The target is the RGS domain of the rhodopsin kinase grk7a from zebrafish (Danio rerio). The site is a mostly helical surface on which aromatic and aliphatic side chains lie among acidic residues and lysines, and the binder is a nanobody (VHH). All structures and outcomes below are predictions from a structural model, plausible but untested by experiment.

Target sequence: FESLCEKQPIGKKLFRQYLSQGGPECTTAAEFLDDLNEWELSESAARDKARTNIINKFCKEGSKSSLTFLTGDVATKCKAVSDKDFEEVMGQVKTATKEFLKGKPFTEYQASPFFDKFL

Starting nanobody: QVQLVETGGGLVQPGGSLRLSCTASGFTSDDGLMYWVRQAPGKGLEWLSEIILDFGLTSYADSVKGRFTISRDNAKNTLYLQMNSLQPDDTAVYFCAKTLRLRLLGPNPPEYWGQGTQVTVSS

Computed backbone of the complex, before any changes:
Amino acid sequence: FESLCEKQPIGKKLFRQYLSQGGPECTTAAEFLDDLNEWELSESAARDKARTNIINKFCKEGSKSSLTFLTGDVATKCKAVSDKDFEEVMGQVKTATKEFLKGKPFTEYQASPFFDKFL
Amino acid sequence: QVQLVETGGGLVQPGGSLRLSCTASGFTSDDGLMYWVRQAPGKGLEWLSEIILDFGLTSYADSVKGRFTISRDNAKNTLYLQMNSLQPDDTAVYFCAKTLRLRLLGPNPPEYWGQGTQVTVSS
């Protein structure tokens, strides 16, 4: 089992390295998606804690990890999110975050030396 | 109940093609990673391909790059491996695996495995 975990394809490691070295928006987007995935798979108190952490880390005004790539109605909803509407609002924020990463950041990764190592 | 079931294995001649399917059930999220892995007789496991479901980002081991293609059905829950130009040393049991807890910035060990499907490449 341990040797299986060590032999993951290099492509995922290089994509991860690219995201880690990207600007603050890419890093924050990746962190948000990771934290949201943890919330989606969590239950009970862990789920409540993960929700509170996401609101405080990414959504509140003046947060250090603001989702600066959000615009319009989705940005407004993210800033005003509550425990009550968290799931609905995060669905929209998640979609916008994925669309952001699929744009210029993803295109730049495909053109980068990280991607070329697998061609 | 989380379950992965591989199908589409069989006997094929050298130079031939096969398409493997992996049907996933019991998952509550369409996010994560899916993988193809094989085990040749008397050998260890070899990672072949992965897909990050959120982005459709694929990668391949050098041994199969250009011959194998990982893909997923638009309806989701089914993963494919198109295998072309098969050779005798591609003979193996082929496994599908999945990780639900995706960490873009962290490790993603496989959490669920199928039982495998046999592929035999022989004259």

Residues are numbered sequentially along each chain, with no antibody scheme. Each variant is made from, and compared with, the best design so far, called the incumbent.

The first edit is Asp54→Glu in CDR2, where the aspartate lies against target Lys98 and forms a salt bridge with it. The variant ranks lower, and the starting design is kept. The model cannot place the edited nanobody with confidence. Since the charge is conserved, the extra methylene may upset the geometry of the ion pair.

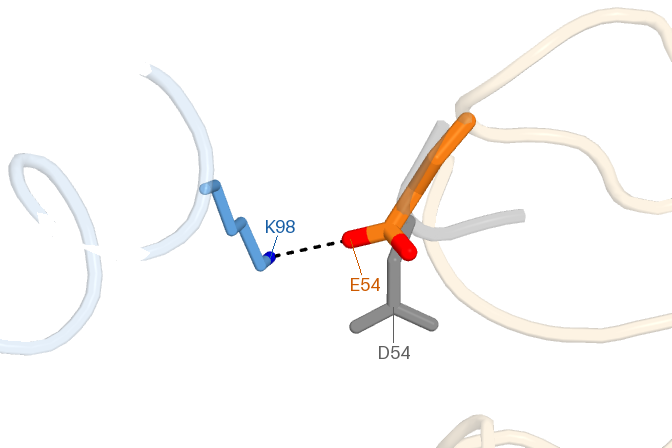
Asp54→Glu beside target Lys98, with the old side chain in gray, the new one in orange and the target in blue. These views use one predicted model apiece and draw its polar contacts as dashes; the description keeps to bonds found in a majority of the models.

Asn108→Gly alters a CDR3 residue whose backbone hydrogen-bonds to target Gln8. The calculation favors this variant, which becomes the incumbent. Gly108 only grazes target Gln8 and Lys12, but binder Leu102 gains a backbone hydrogen bond to target Lys12 and contacts with Leu33 and Asn37. The flexibility of glycine may let another part of the loop settle against the target.

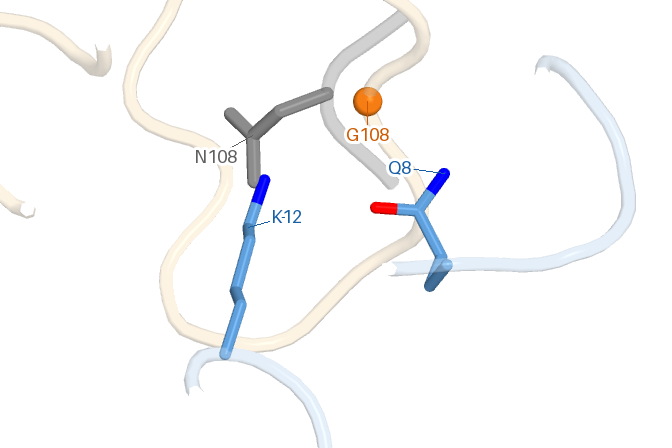
Asn108→Gly with target Gln8 and Lys12.

The next variant combines Glu50→Phe, Leu104→Met and Gly108→Asn. In CDR2, Glu50 touches target Pro9 and hydrogen-bonds to the backbone of Lys12. In CDR3, Leu104 rests on target Ala30, Leu33 and Asp34, while Gly108 makes only its marginal contacts. Predicted binding is stronger, and all three edits are carried forward.

The nanobody shifts on the target. Phe50 meets target Leu119, Met104 reaches target Phe15 and Phe106 while retaining a backbone hydrogen bond to Asp34, and the restored Asn108 brushes target Ile10 and Gly11. Better hydrophobic packing is a plausible cause, but this comparison cannot assign the gain to any one edit.

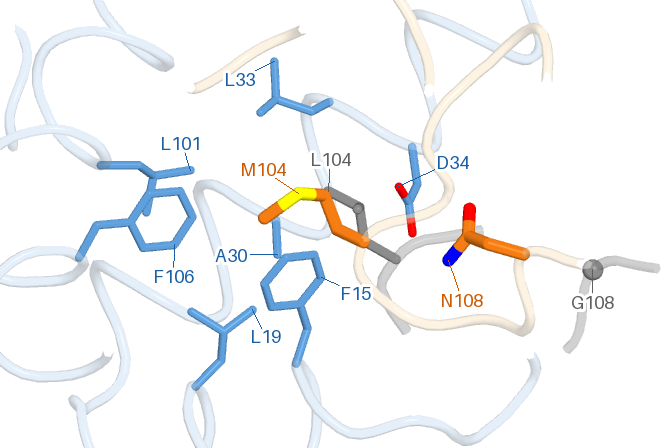
Leu104→Met and Gly108→Asn, with target residues including Phe15, Leu33, Asp34 and Phe106.

In CDR1, Asp31→Glu lengthens a side chain that forms a salt bridge with target Lys98. The variant is slightly superior by the score and is adopted. Glu31 pairs with both Lys94 and Lys98 of the target, but also approaches its Glu40. Repulsion from that acid may offset part of the benefit of the longer reach.

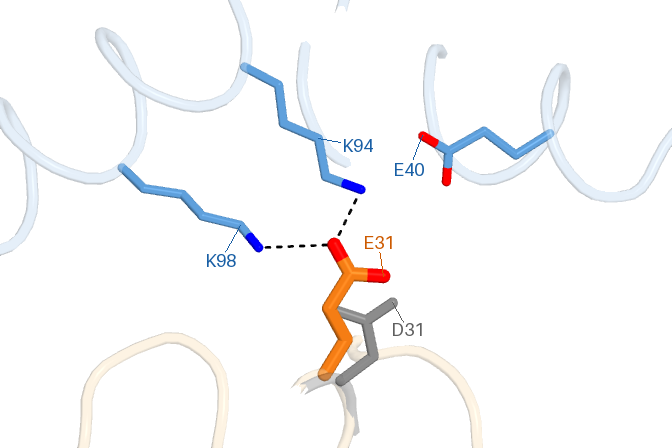
Asp31→Glu among target Glu40, Lys94 and Lys98.

Asn108→Trp replaces a residue now in only light contact with target Ile10 and Gly11. This variant ranks far lower and is discarded. No reliable binding geometry emerges, so contacts cannot explain the loss. One possibility is that a position able to hold glycine or asparagine has no room for an indole ring.

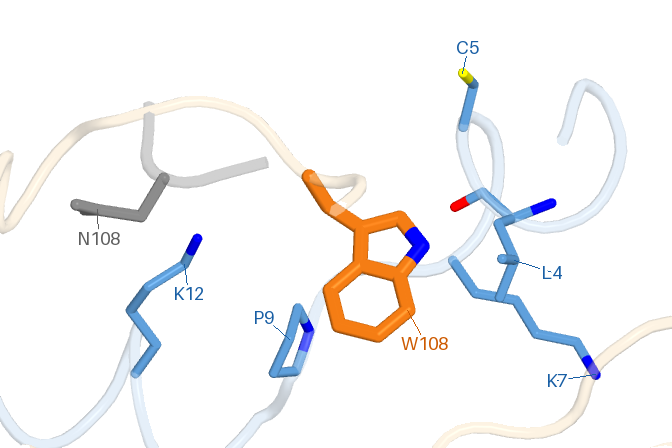
Asn108→Trp, with the old binder superposed on the new pose, near target Leu4, Cys5, Lys7, Pro9 and Lys12.

Glu31→Gly removes the side chain that bridges target Lys94 and Lys98 close to Glu40. Predicted binding is weaker, so Glu31 stays. Glycine makes no persistent contact with the target, and new packing elsewhere, such as binder Leu57 on target Phe15, does not compensate. The salt bridges appear to be worth more than relief from the nearby like charge.

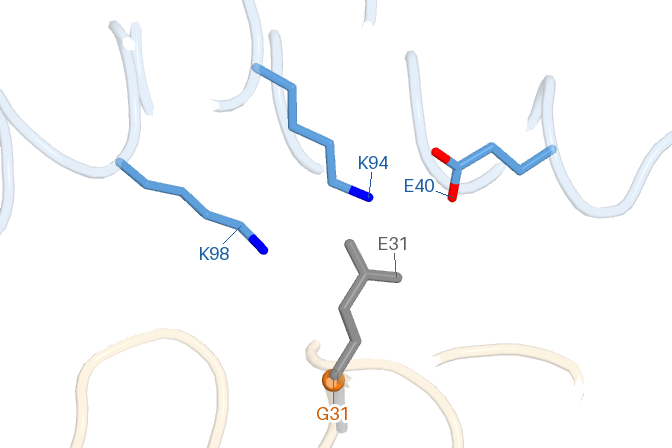
Glu31→Gly with target Glu40, Lys94 and Lys98.

Met104→Leu restores the starting residue at a position where methionine contacts target Phe15, Ala30, Leu33 and Asp34. The reversion is disfavored by the calculation and is not retained. Leucine keeps the backbone hydrogen bond and touches target Phe15, Leu19, Ala30 and Leu33, but does not pack against Asp34. The unbranched, flexible methionine may fit this pocket better, which suggests that it contributed to the earlier triple edit.

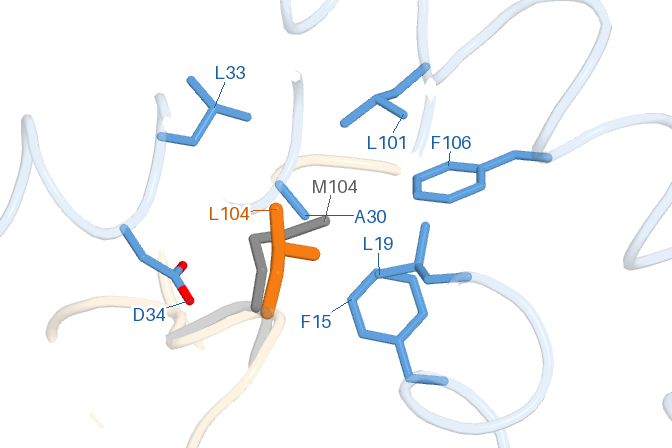
Met104→Leu with target residues including Phe15, Leu19, Ala30, Leu33 and Asp34.

Met104→Val puts a shorter, β-branched residue into the pocket that methionine occupies between target Phe15 and Asp34. The variant ranks below the incumbent, which stands. Valine still touches target Phe15, Ala30 and Leu33 and keeps the backbone hydrogen bond, but loses the packing on Asp34. It probably fills the space less completely.

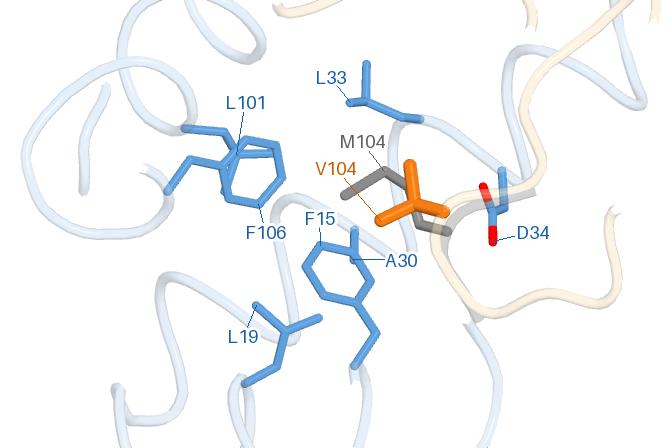
Met104→Val with target residues including Phe15, Ala30, Leu33 and Asp34.

Met104→Phe exchanges the same methionine, with the same pocket contacts, for an aromatic residue. The ranking is essentially unchanged, and Met104 is kept. Phenylalanine preserves the contacts of methionine and extends to target Leu19, Leu101 and Phe106. The pocket seems able to accept a ring, although the contacts do not explain why the added packing brings no gain.

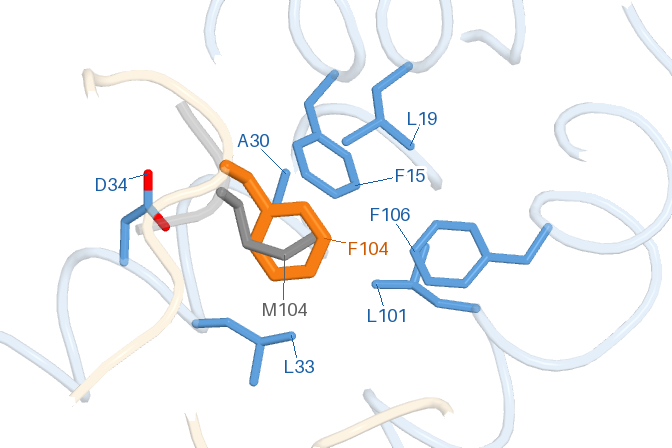
Met104→Phe with target residues including Phe15, Leu19, Leu101 and Phe106.

Phe50→Glu, Asp54→Glu and Met104→Leu are then made together. In the incumbent, Phe50 touches target Ile10, Asp54 pairs with target Lys98, and Met104 sits in the pocket beside target Phe15. The calculation strongly disfavors the combination, and none of it is carried forward. The model finds no dependable placement for this variant. Glu54 and Leu104 each rank lower as single edits, and a carboxylate at position 50 may suit its nonpolar surroundings poorly, but their shares of the loss cannot be separated.

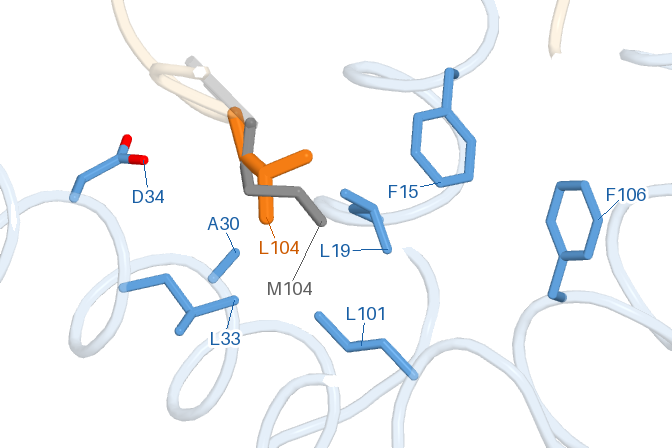
The Met104→Leu edit of the combined variant, with target residues including Phe15, Ala30, Leu33 and Asp34.

Pro109→Ile changes a CDR3 residue that only skims target Cys5 and Glu6. The variant ranks higher and becomes the incumbent. Ile109 packs against target Cys5, a contact that binder Pro110 gives up. Binder Phe50 also gains contact with target Phe115, and framework Phe95 with target Phe1. A larger aliphatic side chain, a backbone freed from the proline ring, or both may improve the fit near the N-terminus of the domain.

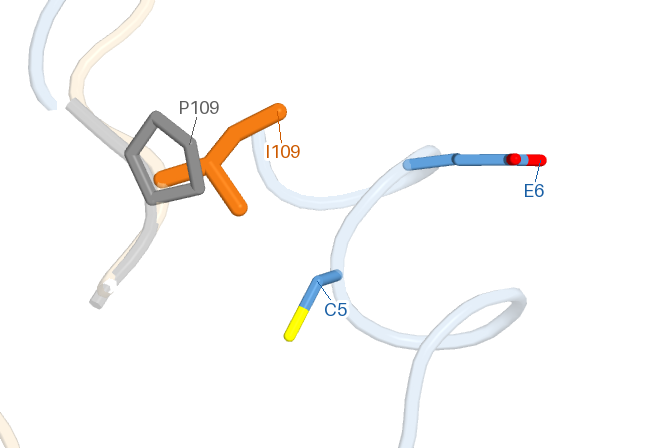
Pro109→Ile beside target Cys5 and Glu6.

Met104→Ile introduces a β-branched side chain of similar size where methionine lies on target Phe15, Ala30, Leu33 and Asp34. By the score this variant is inferior, and methionine remains. Isoleucine reaches target Phe106 and keeps the backbone hydrogen bond, but does not pack on Asp34. Binder Arg101 also loses its hydrogen bond to target Asn37. Leucine, valine and isoleucine all give up the Asp34 packing when they replace methionine, whereas phenylalanine retains it, so shape seems to matter beyond hydrophobicity alone.

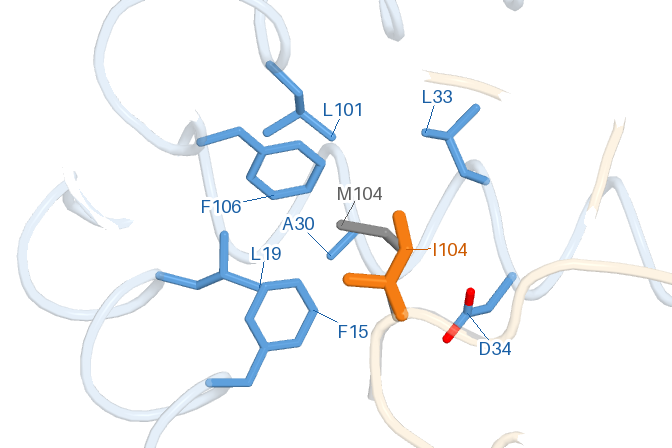
Met104→Ile with target residues including Phe15, Leu33, Asp34 and Phe106.

Phe50→Leu replaces a ring that now rests on target Phe115 and Leu119. Predicted binding is about the same, and the incumbent keeps Phe50. Leucine contacts target Ile10 and Leu119, while binder Ser59 moves from target Phe115 to Leu119. This nonpolar patch apparently accommodates either hydrophobic residue by redistributing contacts.

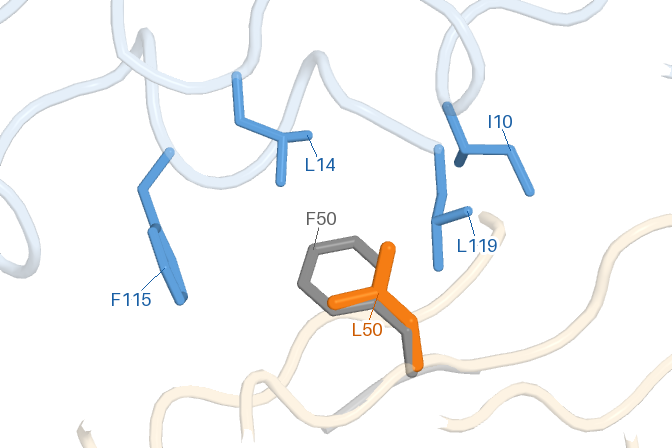
Phe50→Leu with target Ile10, Leu14, Phe115 and Leu119.

Leu105→Arg places a positive charge in CDR3, where leucine lies against target Ala30 and Glu31 and hydrogen-bonds through its backbone to Asp34. Predicted binding is weaker, and the edit is dropped. Arginine forms salt bridges with target Asp34 and Asp35, but leaves Ala30 and comes close to target Lys57. Binder Ile52 and Leu102 lose contact with target Phe15, and binder Arg101 with target Leu41. Lost packing, repulsion and the cost of desolvating the charge probably outweigh the new ion pairs.

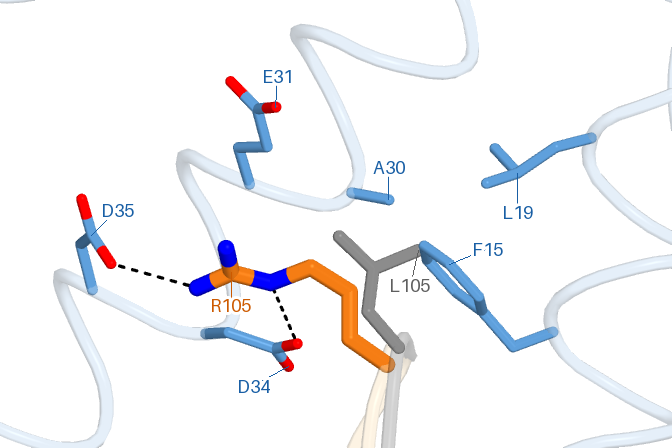
Leu105→Arg with target residues including Ala30, Glu31, Asp34 and Asp35.

The best design overall is the incumbent established by Pro109→Ile. It differs from the start by Asp31→Glu, Glu50→Phe, Leu104→Met and Pro109→Ile, with position 108 back at asparagine. It ranks far higher than the starting nanobody, and its interface is predicted with moderate confidence.

Final nanobody: QVQLVETGGGLVQPGGSLRLSCTASGFTSDEGLMYWVRQAPGKGLEWLSFIILDFGLTSYADSVKGRFTISRDNAKNTLYLQMNSLQPDDTAVYFCAKTLRLRMLGPNIPEYWGQGTQVTVSS

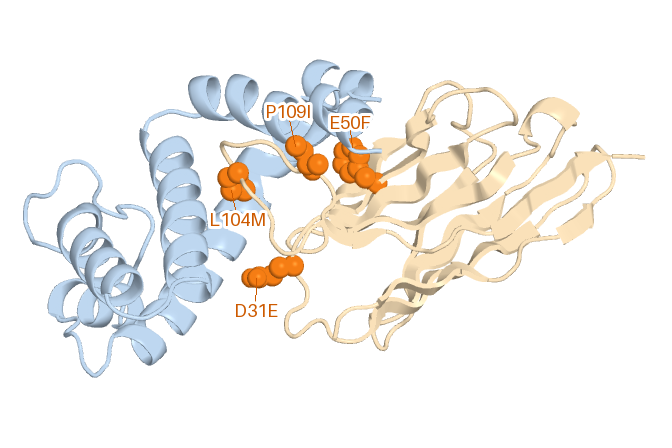
The final complex, with the target in pale blue, the binder in pale orange and the side chains that differ from the start as orange spheres.

Against this target, the predictions favor hydrophobic packing supported by well-placed acids. In CDR3, position 104 prefers methionine, or about equally phenylalanine, in the pocket formed by target Phe15, Ala30, Leu33 and Asp34. The backbone at binder positions 104 and 105 hydrogen-bonds to target Asp34. Leucine is preferred over arginine at 105, and isoleucine over proline at 109, facing target Cys5. In CDR2, either phenylalanine or leucine suits position 50 near target Leu119. Binder Phe55 and Leu57 cover the surface around target Phe106, and framework residues cover target Phe1, Leu4 and Cys5, although no variant tests these binder positions.

Opposite target Lys94 and Lys98, the predictions favor acids of particular lengths, with glutamate slightly ahead of aspartate at 31 and aspartate ahead of glutamate at 54. They disfavor removing the acid at 31, branched aliphatic residues at 104, arginine at 105 despite its salt bridges and, most strongly among the single edits, tryptophan at 108.